Scientist: The target is a Kazal-like domain-containing protein from Episquamata: IQINKMNNVLLLSCSLQVDCQGYPRNFCTLELQRMCGSDGQTYSNKCFFCNAFVKSRGRLSLIRYGPCYGAASV

The starting nanobody, numbered sequentially along its chain, is: QVQLQESGGGLVQAGGSLRLSCAASGSDFRIELGGWYRQAPGKQRELVAAILYSGTASYANSVKGRFTISRDNAANTVYLQMNSLKPEDTAVYYCNVPIEARSGTIYKYWGQGTQVTVSS

All structures and binding outcomes here are predictions, with no measurements behind them.

What happens with G34A in the binder's CDR1?

Colleague: Predicted binding is essentially unchanged, so the starting design remains the incumbent. Glycine and alanine both only graze target L30. Hydrogen bonds appear from the binder's E32 backbone to target S44, and between the backbones of binder Y59 and target N26, but bring no clear benefit.

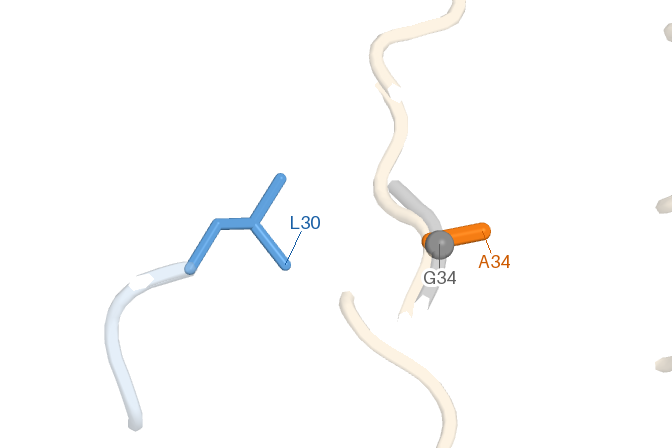
G34A beside target L30, with the old side chain gray, the new one orange and target residues blue. Here and below, any dashes link polar atoms that lie close in one sampled model; the text counts only contacts that most of the models share.

Scientist: What about K108R in CDR3?

Colleague: Computed binding stays about level. The lysine has no lasting contact with the target, while arginine hydrogen-bonds to the backbone of target L30. That bond makes little difference in this candidate, and the incumbent stays.

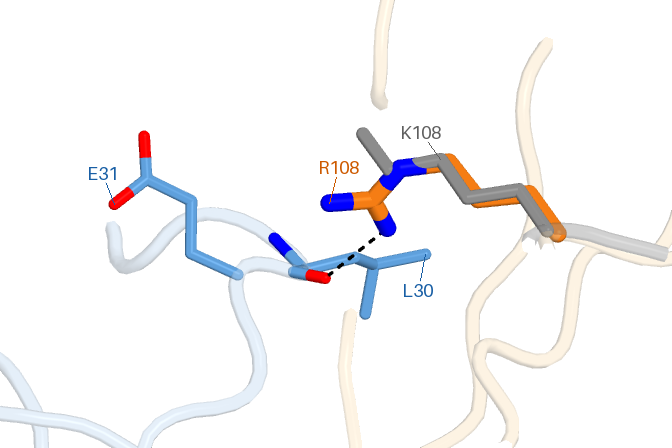
K108R with target L30 and E31.

Scientist: How does a candidate with L33K in CDR1 and L52E in CDR2 fare?

Colleague: Predicted binding is weaker, and the pair is dropped. Both binder leucines rest against target S44 and F48, and L33 also meets target L30. The candidate cannot be placed reliably, so its contacts are unknown. Burying charges against this largely hydrophobic patch is probably costly, though neither substitution can be blamed individually.

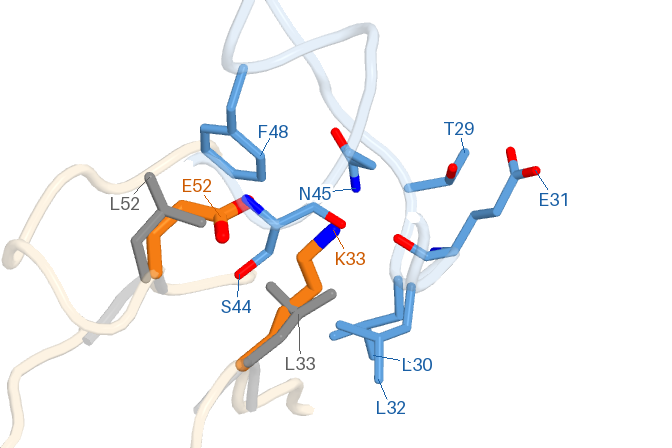
L33K and L52E laid onto the earlier design's pose, near target L30, L32, S44 and F48.

Scientist: And L33S alone?

Colleague: It is disfavored by the calculation, so the binder keeps L33. No trustworthy arrangement emerges for the complex. Serine is small and polar, and presumably cannot replace the leucine's hydrophobic bridge between target L30 and F48.

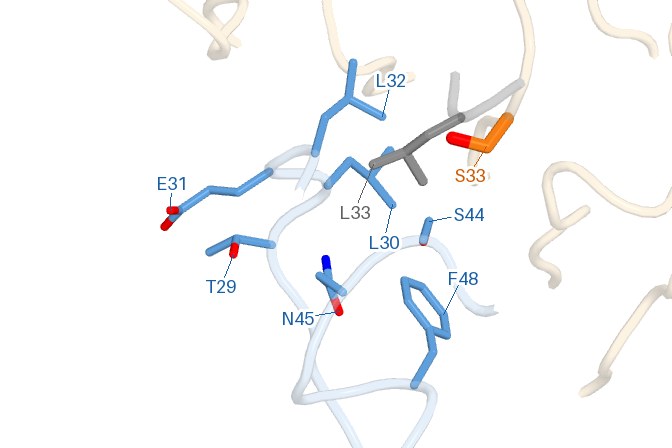
L33S among target L30, L32, S44 and F48.

Scientist: What does L52Q do?

Colleague: Computed binding goes up sharply, and this candidate becomes the incumbent. Leucine simply lies against target S44 and F48. Glutamine keeps the F48 contact while hydrogen-bonding to both the side chain and backbone of S44. Binder L33 also gains contact with target L32. Glutamine seems to suit this mixed surface, with methylene groups to cover an aromatic ring and a neutral amide to satisfy the polar groups beside it.

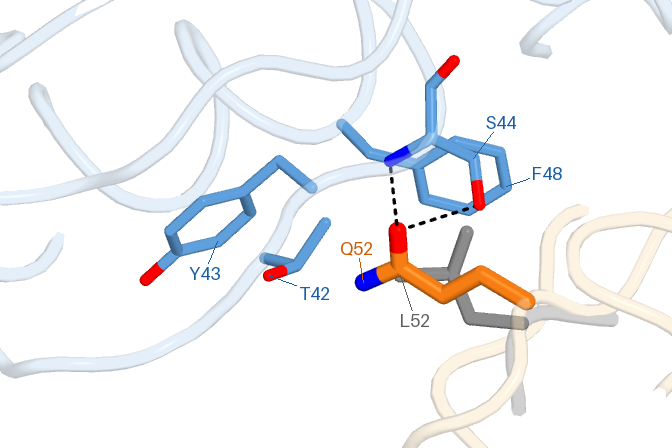
L52Q with target T42, Y43, S44 and F48.

Scientist: How about G35M in CDR1?

Colleague: Predicted binding is greatly reduced, and the incumbent stands. Binder G35 just brushes target L30, and with methionine there is no dependable pose to inspect. A likely explanation is that glycine leaves room for that target leucine, which binder L33, Y37, L47 and N96 surround, and a long side chain competes for the space.

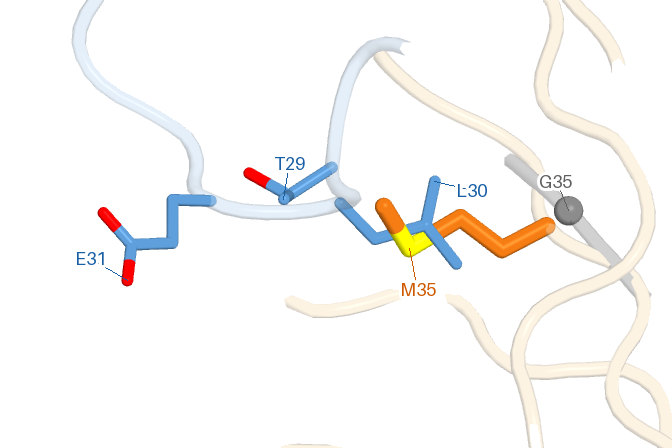
G35M laid onto the earlier design's pose, beside target T29, L30 and E31.

Scientist: What comes of S58G in CDR2?

Colleague: Computed binding goes down steeply, so serine stays. Binder S58 nestles against target F27, C28 and F48 and hydrogen-bonds to the C28 backbone. Glycine loses all of that and only skims target N26 and F27. The small hydroxyl side chain appears to anchor the binder to this target loop, and glycine's flexibility may add to the cost.

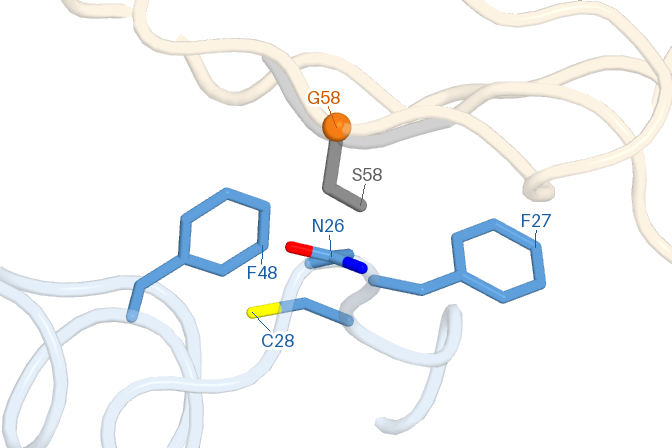
S58G with target N26, F27, C28 and F48.

Scientist: Suppose Q52T comes together with N96F in CDR3?

Colleague: The pair is predicted to impair binding and is not kept. Threonine still contacts target F48 but lacks glutamine's hydrogen bonds to target S44, perhaps because it is too short. Phenylalanine meets target L30, as asparagine already does, and binder S58 loses its packing against target F27. The missing bonds are a plausible cause, but the effects of the substitutions cannot be separated.

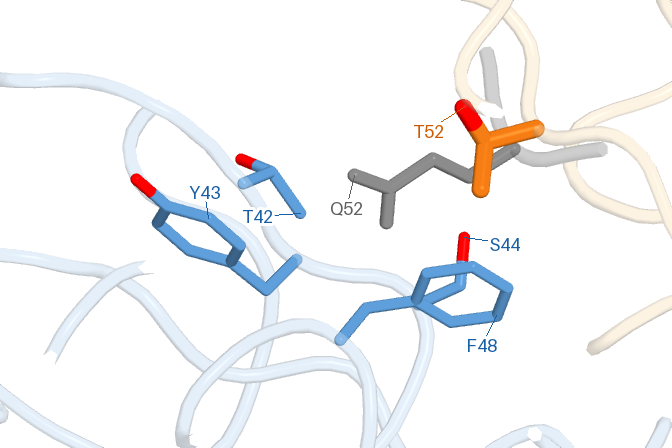
Q52T beside target T42, Y43, S44 and F48.

Scientist: And Q52Y at the same position?

Colleague: Predicted binding is much weaker, leaving Q52 in place. This candidate has no convincing docked arrangement. Tyrosine can form hydrogen bonds too, but its large, rigid ring probably cannot fit beside target F48 while presenting a polar group to target S44 as glutamine does.

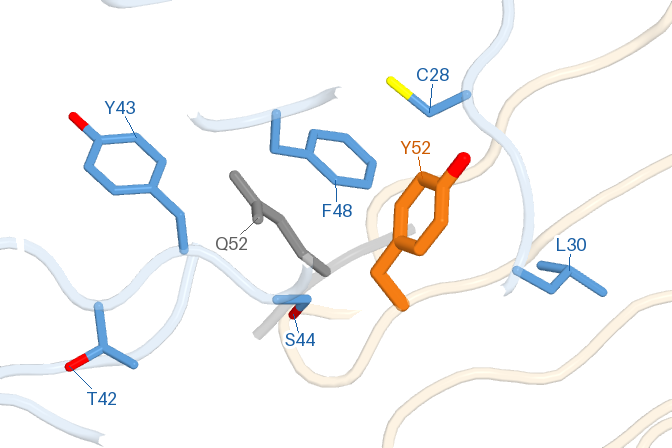
Q52Y with target C28, L30, T42, Y43, S44 and F48.

Scientist: What is the result of L33W combined with P98W in CDR3?

Colleague: The calculation strongly disfavors it, and the incumbent holds. Binder L33 fits against target L30, L32, S44 and F48, while binder P98 rests on target L32. With both tryptophans, the placement is too uncertain to assign contacts. They may overfill an already close-fitting hydrophobic region, although either could account for most of the loss.

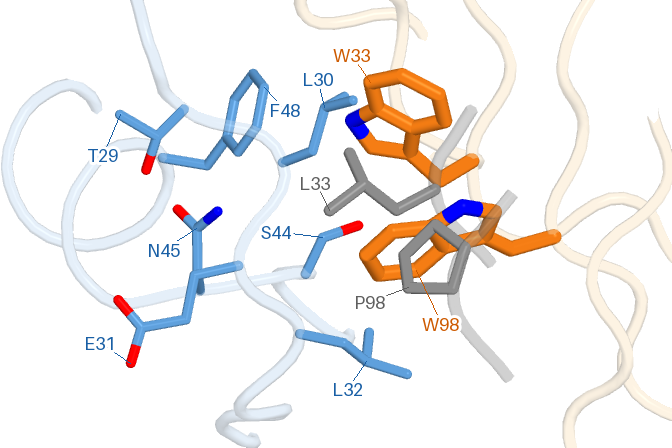
L33W and P98W near target L30, L32, S44 and F48.

Scientist: What if G34A and K108R are made together?

Colleague: Predicted binding is stronger, and both join Q52 in the new incumbent. Alanine, like glycine, makes only glancing contact with target L30. Arginine hydrogen-bonds to that residue's backbone, where lysine has no stable partner, and binder A50 loses its packing against the same target leucine.

The arginine's bond may help, but each substitution alone is roughly neutral in the starting design, and neither is tried alone alongside Q52. The contacts do not explain why the combination does better.

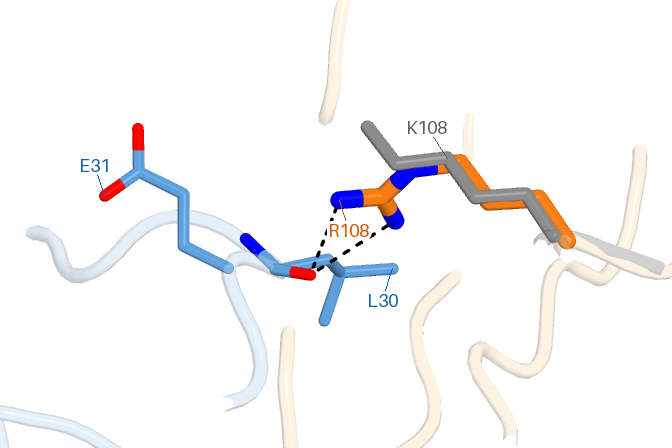
K108R in the paired candidate, with target L30 and E31.

Scientist: How does G35R do with Y53L in CDR2?

Colleague: Computed binding goes down a long way, and neither is carried forward. In the incumbent, binder G35 lightly touches target L30, and binder Y53 lies at the edge of target S44. The candidate yields no reliable pose. Crowding by arginine would agree with the methionine result at binder position 35, but Y53L may also contribute.

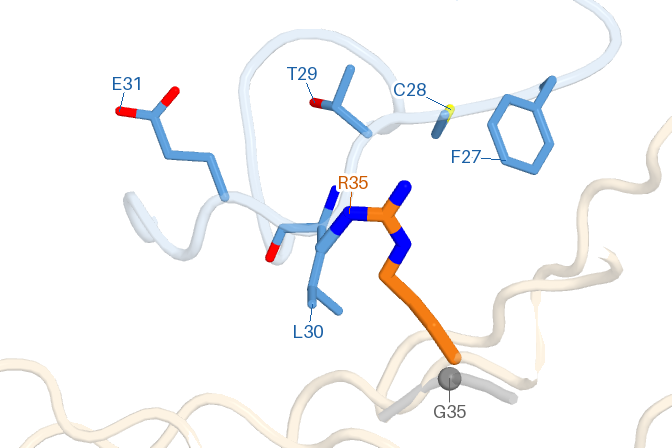
G35R beside target F27, C28, T29, L30 and E31.

Scientist: What about T105R in CDR3?

Colleague: The calculation shows no real preference, so the incumbent keeps threonine. Neither side chain engages the target consistently, which suggests that the added positive charge has no partner within easy reach.

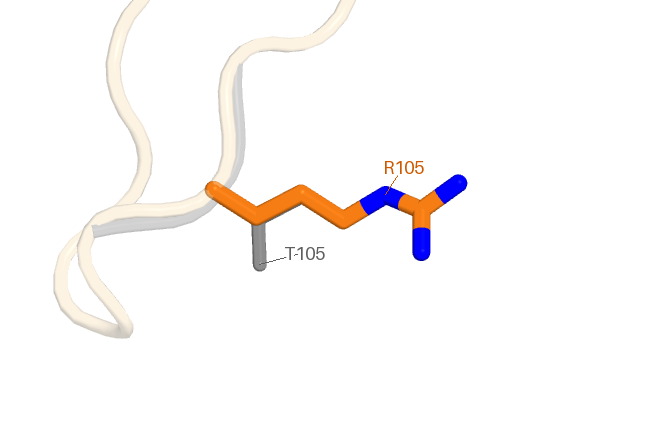
T105R, with no target residue close enough to be drawn.

Scientist: And P98K, in the same loop?

Colleague: Predicted binding is reduced, and proline is retained. Lysine preserves the contact with target L32 and adds a hydrogen bond to the backbone of target L30, while binder E32 gains packing against target L32. However, binder R108 loses its own bond to that backbone. The two positive side chains may compete for one site, and removing proline may also loosen CDR3.

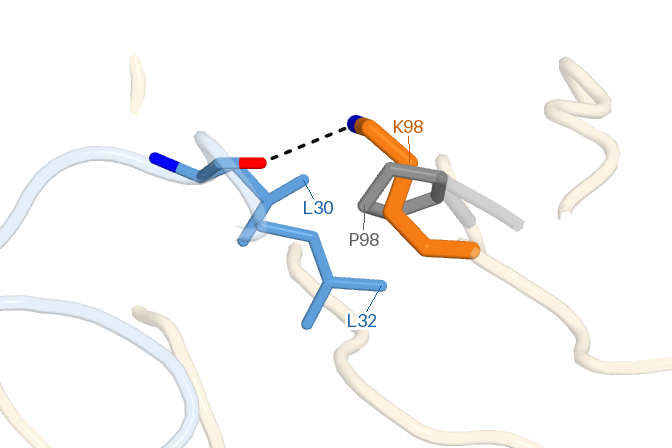
P98K with target L30 and L32.

Scientist: What does S58A give?

Colleague: It is predicted to impair binding, so the incumbent is unchanged. Alanine still sits against target C28 and F48, but loses serine's hydrogen bond to the C28 backbone and its packing with target F27. A new hydrogen bond from binder N61 to target N26 does not make up the difference. The loss is milder than with glycine on the earlier incumbent, suggesting that both the small side chain's packing and its hydroxyl matter.

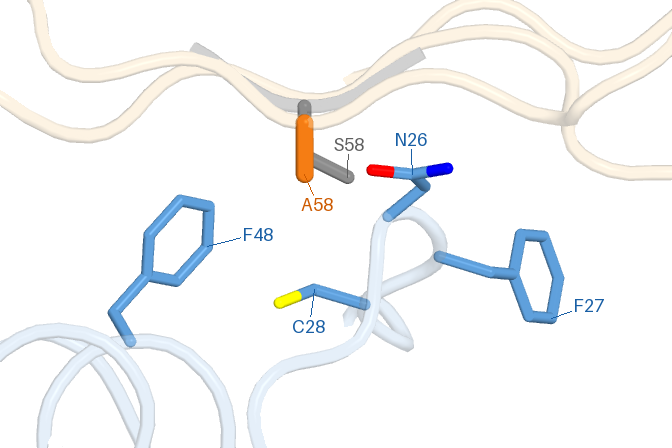
S58A beside target N26, F27, C28 and F48.

Scientist: How does S58Y fare together with I106L in CDR3?

Colleague: Predicted binding is far weaker, and the pair is set aside. Tyrosine hydrogen-bonds to the backbone of target R25, N26 and F27 and lies against target N26, F27 and F48, but serine's bond to target C28 is gone. The binder's framework also loses contacts: L47 with target T29, A60 with target F27, and K64 with target N26. Meanwhile, binder L106 hardly reaches target L32, which isoleucine packs against.

The tyrosine may gain its contacts by displacing the target loop from the framework, though its share of the loss is not isolated.

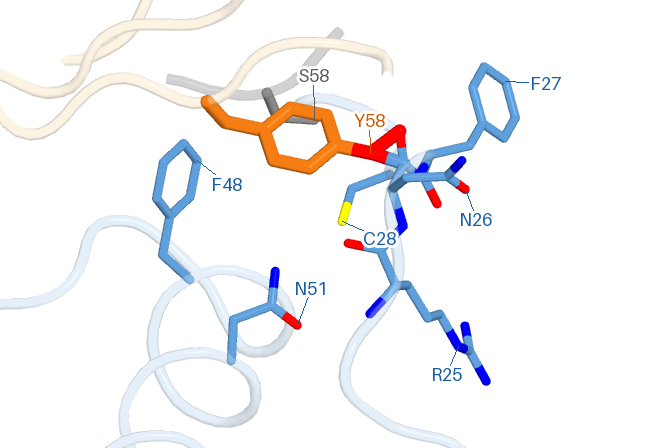
S58Y with target R25, N26, F27, C28, F48 and N51.

Scientist: Which design is best overall?

Colleague: The one carrying G34A, L52Q and K108R: QVQLQESGGGLVQAGGSLRLSCAASGSDFRIELAGWYRQAPGKQRELVAAIQYSGTASYANSVKGRFTISRDNAANTVYLQMNSLKPEDTAVYYCNVPIEARSGTIYRYWGQGTQVTVSS

Its predicted binding is much stronger than the starting design's, with moderate confidence in the modelled interface.

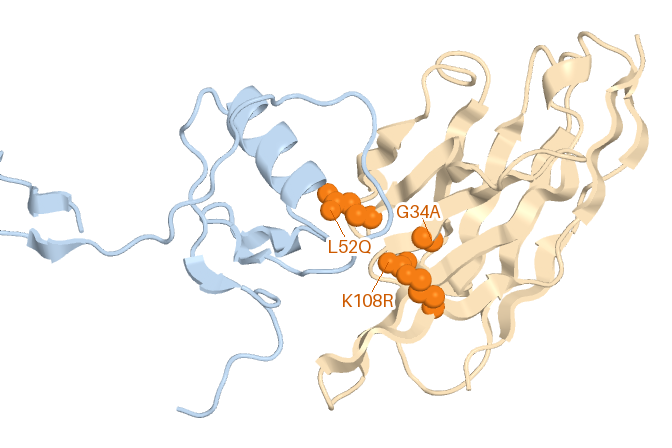
The whole final complex, with the target pale blue, the binder pale orange and the side chains of G34A, L52Q and K108R as orange spheres.

Scientist: So what does this target want from a binder?

Colleague: The predictions favor close packing around target F27, L30, L32 and F48, with hydrogen bonds along the margins. Binder L33 supplies a medium-sized hydrophobic side chain at the center. Binder Y37, L47 and N96 enclose target L30, while binder P98 and I106 cover target L32. Binder E32 and E100 form salt bridges with target R34, though no candidate tests their importance.

The clearest preferences in the binder are glutamine at 52, long and polar enough to bond with target S44 while covering target F48, and serine at 58, a small hydroxyl for the target's C28 backbone. Binder position 35 does best as glycine, and A34 with R108 is favored as a pair alongside Q52.

The calculations argue against long side chains at binder position 35, serine at 33, tyrosine at 52, lysine at 98 and removal of the hydroxyl at 58. Paired charges at 33 and 52 and paired tryptophans at 33 and 98 are also disfavored. Extra hydrogen bonds are no guarantee of better predicted binding, especially when they displace existing contacts.